# Designing a helical minibinder against a Dabb-domain protein from Euzebya

The surface this binder covers is a mostly helical patch: two helical stretches of the target with a short loop between them, mixing acidic side chains, small threonines and a greasy strip. The target is a stress responsive alpha-beta barrel domain protein (Dabb) from Euzebya, and the binder is a 66-residue helical minibinder. Every structure and outcome below was computed, not measured, so experiments could well disagree.

Target sequence: MLTHIVLFDVDTPDNAEEVVRRLTEMAPKIDVVESLEVGRDVIGSDRSWQIGLIVKLADRDALDTYATHPEHVAVLEFIRAVVTRSAAVDFIS

Starting design: QLSARERLKRRLRAYVRVHLKAGSDFGLLLVAEVALRRGFPVPEFIEPSMTPEQRRAVEEAFREAQ

Predicted structure:
């Protein structure tokens, strides 16, 4: 099991909502995605990020398939136009 | 039965065709980055059916990914 986690900040709250919607709609279109959770932060502390994403994938090959999948790339094209910072971690468990 | 590595290569080749049709230079770049990291040679992503323009787009993506 590979867990792919990304934290995002974006330029406007409307775009934050759009990122969440696009990632949510994307998930069922990509067969290697075992589960996807995405949502907006509800705390807003000094260490908070605006959006959290957790993707569960079978292995590293599934991650590479996900990363290059046309449905994911279309969402990434939107994200890269609005993202102000991001961080990611990928771990095996 | 195909290995997991060979299945990935086949998927990446199919995605090149989709990204070319969509005009997605970013999609081609992402495929190229994965291909290089996984040690897939560039010629495996060039097909006889490609136009010269399509071939140049794939080659440029691999050059940029290096």
């Amino acid at each position: 099991m590979l867990t792919h986690i990304v934290l995002f900040d974006v330029d406007t709250p409307d775009n934050a909502e759009e990122v969440v919607r696009r990632l949510t709609e994307m998930a069922p279109k990509i067969d290697v995605v075992e589960s996807l959770e995405v949502g907006r932060d509800v705390i807003g502390s000094d260490r908070s990020w605006q959006i959290g994403l957790i993707v569960k994938l079978a292995d590293r090959d599934a991650l590479d398939t996900y990363a290059t999948h046309p449905e994911h790339v279309a969402v990434l094209e939107f994200i890269r136009a609005v993202v102000t910072r991001s961080a990611a971690v990928d771990f095996i468990s | 039965q195909l290995s997991a590595r060979e299945r990935l290569k086949r998927r990446l080749r199919a995605y090149v065709r989709v990204h070319l049709k969509a005009g997605s230079d970013f999609g081609l770049l992402l495929v190229a980055e994965v291909a290089l990291r996984r040690g897939f040679p560039v010629p495996e992503f060039i097909e006889p059916s490609m136009t010269p323009e399509q071939r140049r787009a794939v080659e440029e993506a691999f050059r940029e990914a290096q």

On the target, the patch runs from Arg60 through Asp61, Asp64, Thr65 and Thr68, across His69 in the loop, then along Pro70, Val73, Leu76, Glu77 and Arg80. In the starting design, binder helix 1 set Tyr15 against Thr65, Thr68, His69 and Pro70, while His19 hydrogen-bonded to the backbone of Thr68. From helix 2, Phe26 covered Leu76, Glu77 and Arg80, Val31 and Val34 sat near Thr68, and Arg37 and Arg38 paired with target aspartates.

Each step below changes the parent, meaning the best design so far.

## 1. H19L + V34N

His19, on binder helix 1, hydrogen-bonded to the backbone of target Thr68 and lay against Pro70 and Val73. Val34, on helix 2, touched Asp64 and Thr68. The pair of mutations was predicted to impair binding severely, so the parent stayed. Leu19 kept Pro70 and Val73 but lost the hydrogen bond, which a leucine side chain cannot make. Asn34 kept its neighbours and added a hydrogen bond to Asp64. The lost bond at 19 is a likely cause, though the two changes were not separated.

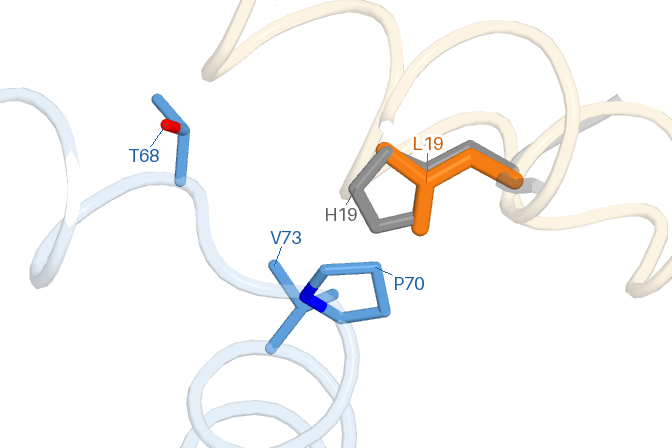
Close-up of H19L with target residues Thr68, Pro70 and Val73 in blue, the old side chain in gray and the new one in orange. These views use one predicted model apiece and draw its polar contacts as dashes; some don't hold up in repeat predictions, and the text doesn't count them.

## 2. R11Y + H19Q

Arg11, on helix 1, formed a salt bridge with target Asp31 and rested on Thr65. His19 had the same role as before. This combination, too, was predicted to impair binding severely, and the parent was kept. The model did not settle on a reliable placement, so no new contacts can be read. Tyrosine cannot replace arginine's charge opposite Asp31, which may have contributed, but the H19Q mutation confounds the comparison.

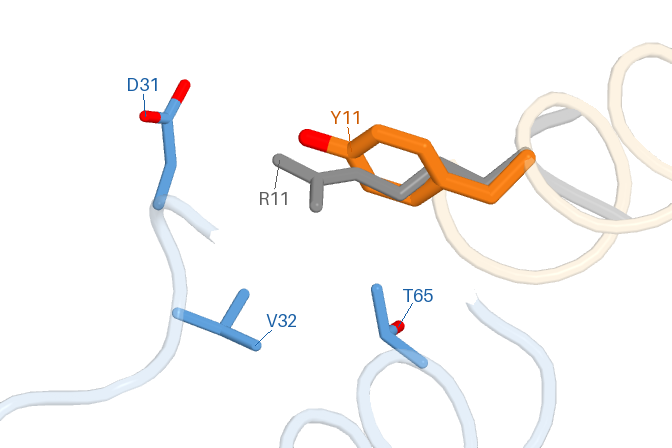
Close-up of R11Y with target residues Asp31, Val32 and Thr65.

## 3. Y15R

Tyr15, in the middle of helix 1, lay over target Thr65, Thr68, His69 and Pro70. Replacing it with arginine was predicted to improve binding clearly, and Y15R became part of the parent. Arg15 hydrogen-bonded to the backbone of Thr65 and Thr68 and to the Thr68 side chain, while still touching Thr68, His69 and Pro70. Around it, Arg11 exchanged its Asp31 salt bridge for a hydrogen bond to Thr65, and Leu30 reached Val73 and Leu76. Arginine's capacity for several hydrogen bonds probably suits this polar stretch.

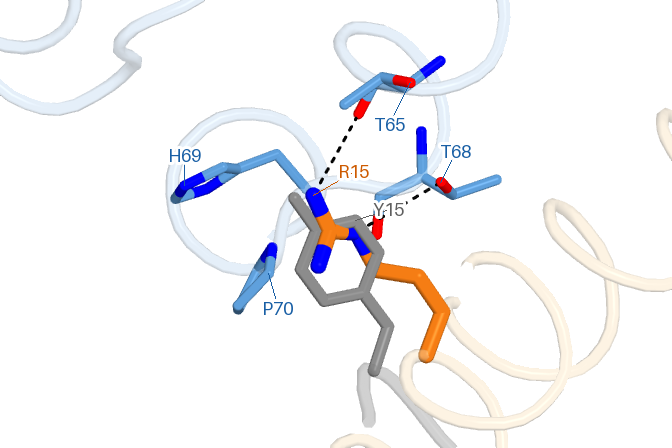
Close-up of Y15R with target residues Thr65, Thr68, His69 and Pro70.

## 4. F26Y

Phe26, at the start of helix 2, covered target Leu76, Glu77 and Arg80. Tyrosine in its place was predicted to leave binding about where it was, and the parent was not replaced. Tyr26 touched the same three residues, although binder Leu30 lost Leu76. Since both side chains are large aromatics, the near-tie is unsurprising.

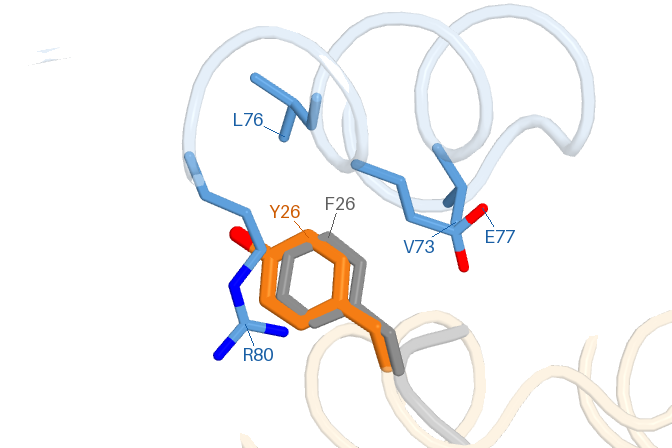
Close-up of F26Y with target residues Val73, Leu76, Glu77 and Arg80.

## 5. V31T

Val31, on helix 2, touched target Thr68. With threonine there, predicted binding was essentially unchanged, and the parent carried on. Thr31 still met Thr68, but binder Arg37 lost its salt bridge with Asp64. Valine and threonine are close in size, which probably explains why the swap was tolerated.

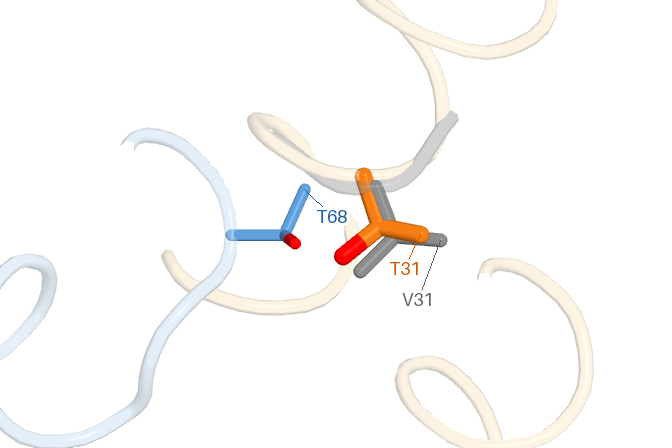
Close-up of V31T with target residue Thr68.

## 6. L12T + G27A

Leu12, on helix 1, made only marginal contact with target Thr68, and Gly27, on helix 2, was similarly marginal at Val73. Together the mutations were predicted to impair binding drastically, and neither was kept. Thr12 had no lasting contact with the target; Ala27 did gain Val73, but Leu30 lost it. Such small contact changes do not explain so large a drop, and the pair cannot be untangled.

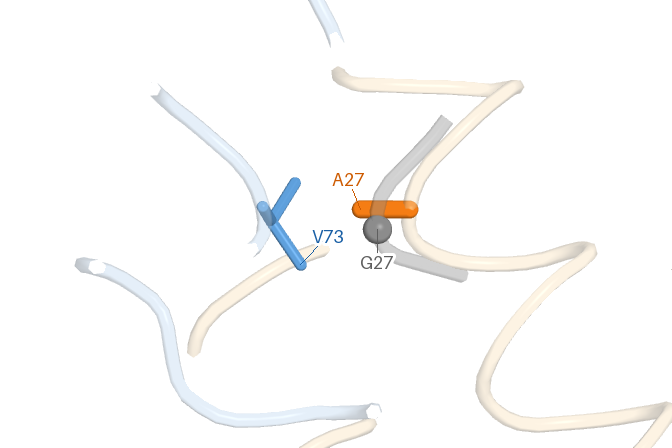
Close-up of G27A with target residue Val73.

## 7. R15P + R37V

Arg15 held its hydrogen bonds to Thr65 and Thr68, and Arg37, on helix 2, formed a salt bridge with target Asp64. Changing both was predicted to impair binding by a wide margin, leaving the parent in place. No dependable placement emerged, so the new contacts are unknown. Proline disrupts the middle of a helix and cannot supply arginine's hydrogen bonds, a plausible reason, although the loss of charge at 37 came with it.

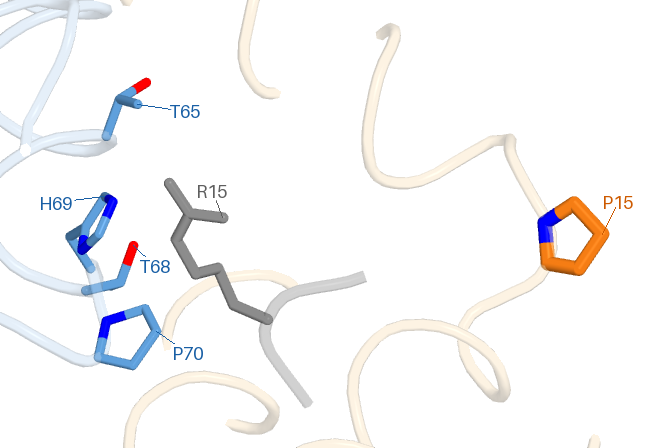
Close-up of R15P, with the variant laid onto the earlier design's pose, and target residues Thr65, Thr68, His69 and Pro70.

## 8. R15K

This mutation tested the same position alone, keeping the positive charge but changing the head group. Arg15 bonded to the backbone of Thr65 and Thr68 and to the Thr68 side chain, and touched His69 and Pro70. Lysine was nonetheless predicted to impair binding severely, and Arg15 remained. Lys15 kept hydrogen bonds to the Thr65 backbone and to Thr68, but lost the one to the Thr68 backbone along with His69 and Pro70. Charge alone seems not to be enough: lysine's single amine offers fewer hydrogen bonds than arginine's head group.

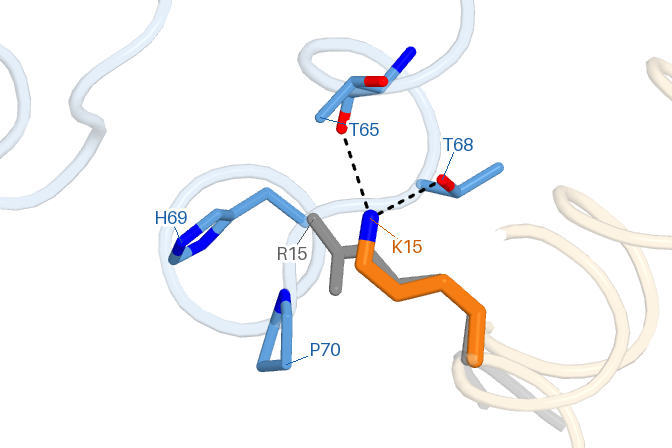
Close-up of R15K with target residues Thr65, Thr68, His69 and Pro70.

## 9. F26S

Phe26 still covered Leu76, Glu77 and Arg80. Serine was predicted to impair binding, clearly but less drastically than the lysine at 15, and Phe26 stayed. Ser26 hydrogen-bonded to Glu77 but no longer touched Leu76 or Arg80, and Arg15 lost its bond to the Thr65 backbone. One polar contact probably could not make up for the lost aromatic surface.

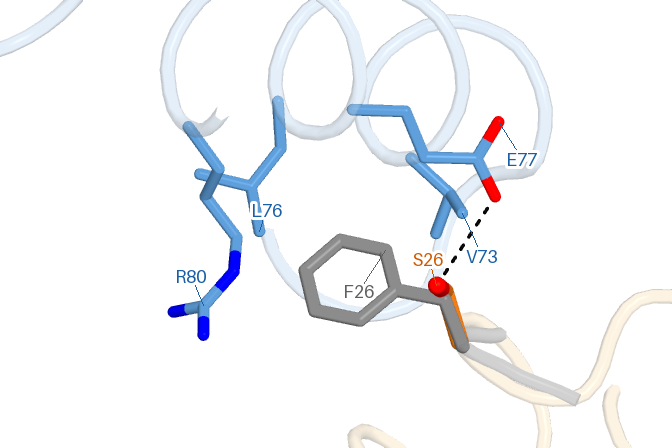
Close-up of F26S with target residues Val73, Leu76, Glu77 and Arg80.

## 10. F26H + V31L

Here Phe26, over Leu76, Glu77 and Arg80, and Val31, against Thr68, changed together. The double mutant was predicted to impair binding severely, and the parent survived. The modelled placement was too uncertain to reveal new contacts. Histidine is smaller and more polar than phenylalanine, which may matter beside Leu76, but the share due to leucine at 31 is unknown.

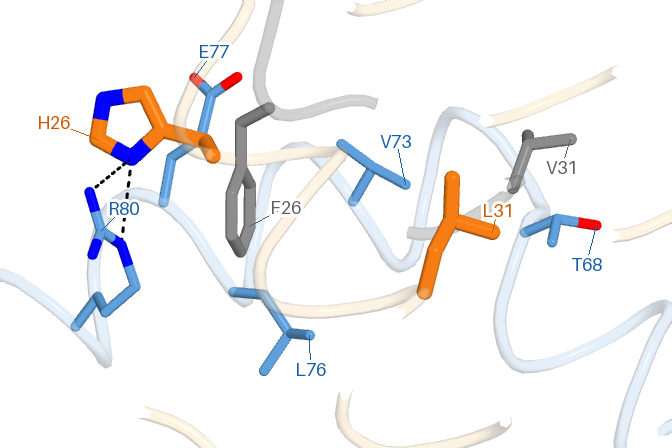
Close-up of F26H and V31L with target residues Thr68, Val73, Leu76, Glu77 and Arg80.

## 11. V31I

Val31 touched Thr68, and isoleucine adds just one methylene group. Even so, this single mutation was predicted to impair binding severely, and valine was retained. Ile31 still met Thr68, and Leu12 now did as well, but Arg15 lost its hydrogen bond to the Thr68 backbone. The extra bulk may have shifted the helices slightly at a tight spot.

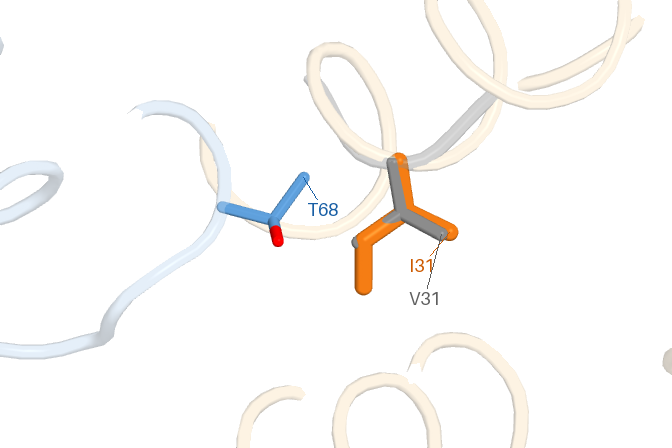
Close-up of V31I with target residue Thr68.

## 12. R11L

In the current parent, Arg11 hydrogen-bonded to target Thr65 and rested against it. Leucine was predicted to improve binding clearly, and R11L joined the parent. Leu11 kept the contact with Thr65 without the hydrogen bond. Perhaps that bond did not repay the cost of partly burying a charged side chain.

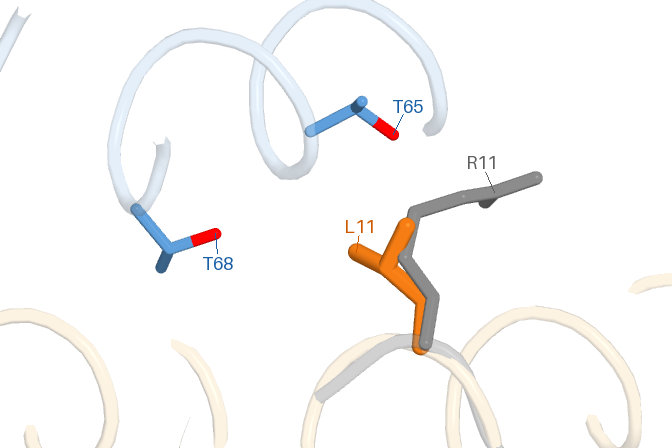
Close-up of R11L with target residues Thr65 and Thr68.

## 13. L11T + L30I

Leu11 rested on Thr65, while Leu30, on helix 2, touched Val73 and Leu76. Together, threonine at 11 and isoleucine at 30 were predicted to improve binding clearly, and both were carried forward. Thr11 stayed on Thr65, Ile30 moved its contact to Thr68, and Arg38 newly touched Asp64. The contacts do not show which mutation helped, or why.

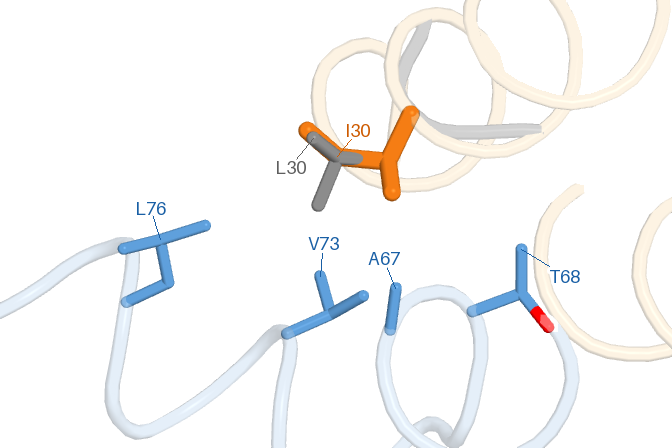
Close-up of L30I with target residues Ala67, Thr68, Val73 and Leu76.

## 14. R15G + I30V

Arg15 kept its hydrogen bonds to Thr65 and Thr68 in the new parent, and Ile30 touched Thr68. This pair was predicted to impair binding severely, and the parent held. Gly15 had no steady contact with the target, whereas Val30 touched both Thr68 and Val73. Glycine has no side chain to replace arginine's bonds, the likelier cause, though not an isolated one.

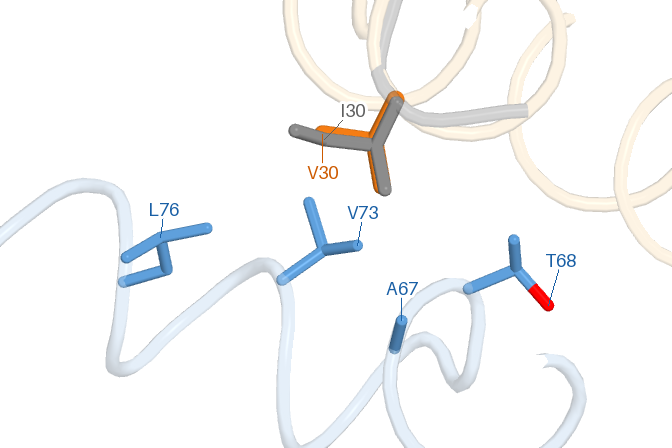
Close-up of I30V with target residues Ala67, Thr68, Val73 and Leu76.

## 15. H19F + V34L

His19 hydrogen-bonded to the Thr68 backbone beside Pro70 and Val73; Val34 touched Asp64 and Thr68. The two mutations were predicted to impair binding severely, so neither entered the parent. Phe19 kept Pro70 and Val73 but not the hydrogen bond, Leu34 lost Thr68, and Arg15 lost its bond to the Thr65 backbone. Phenylalanine's inability to hydrogen-bond through its side chain probably contributed.

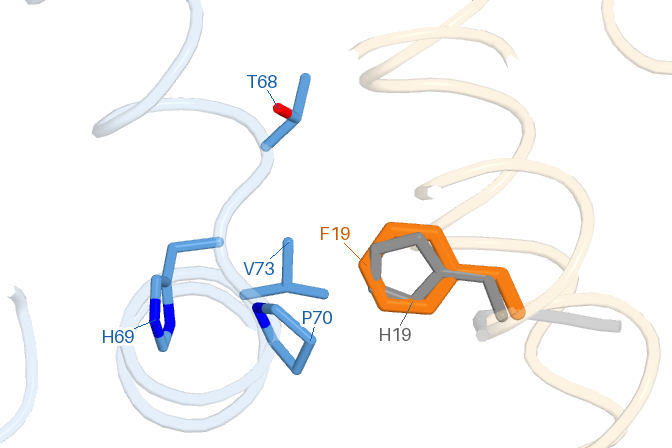
Close-up of H19F with target residues Thr68, His69, Pro70 and Val73.

## 16. H19F + F26R

Phenylalanine at 19 was now paired with arginine at 26, where Phe26 covered Val73, Leu76, Glu77 and Arg80. Again, binding was predicted to be severely impaired, and the parent stood. Phe19 touched Thr68, Pro70 and Val73 without the hydrogen bond. Arg26 kept Glu77 and Arg80 but lost Val73 and Leu76. Its positive charge near Arg80 was probably unfavourable, though H19F clouds the verdict.

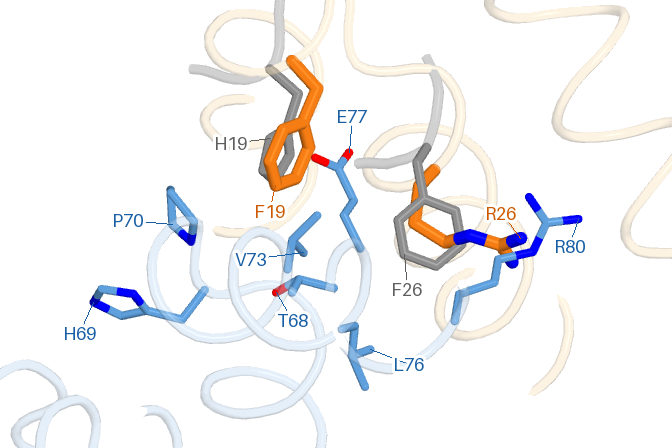
Close-up of H19F and F26R with target residues Thr68, His69, Pro70, Val73, Leu76, Glu77 and Arg80.

## The final design

The overall best is the parent from step 13, carrying R11T, Y15R and L30I relative to the start. It is predicted to bind far better than the starting design.

Final design: QLSARERLKRTLRARVRVHLKAGSDFGLLIVAEVALRRGFPVPEFIEPSMTPEQRRAVEEAFREAQ

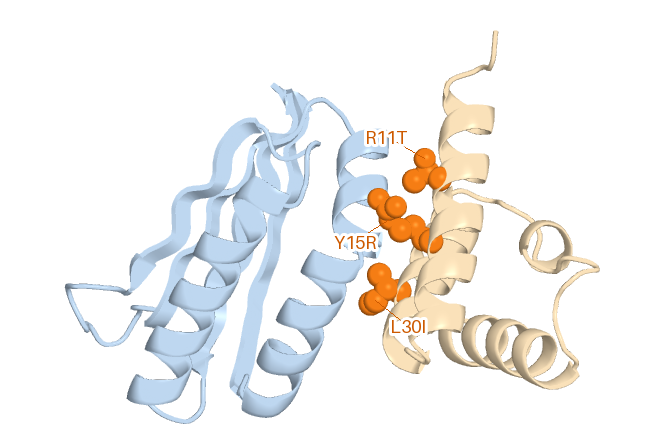
The whole final complex, with the target in pale blue, the binder in pale orange, and the side chains that differ from the start as orange spheres.

## What this target wants from a binder

The predictions favor arginine at binder position 15, where it can hydrogen-bond around Thr65 and Thr68. Lysine alone did much worse there, and proline and glycine failed in combinations. Histidine at 19 looks valuable for its bond to the Thr68 backbone: leucine, glutamine and phenylalanine all accompanied severe losses, but never as lone mutations.

Position 26 calls for a large aromatic over Leu76, Glu77 and Arg80. Phenylalanine and tyrosine were nearly equal, and serine was worse; histidine and arginine fared badly only alongside other changes. At 31, facing Thr68, keep to the size of valine or threonine, since isoleucine alone was costly.

Position 11, against Thr65, does not need arginine: leucine was better, and threonine was better still when paired with L30I. Isoleucine at 30 shares that uncertainty. Valine at 34 was changed only together with His19, so its case is open. Arg38, paired with Asp61 and Asp64 in the final model, was never changed; its charge suits that acidic corner, but its importance is untested.

Above all, the predictions warn against giving up the hydrogen bonds around Thr68, adding bulk at 31, or trading the aromatic at 26 for a small polar side chain.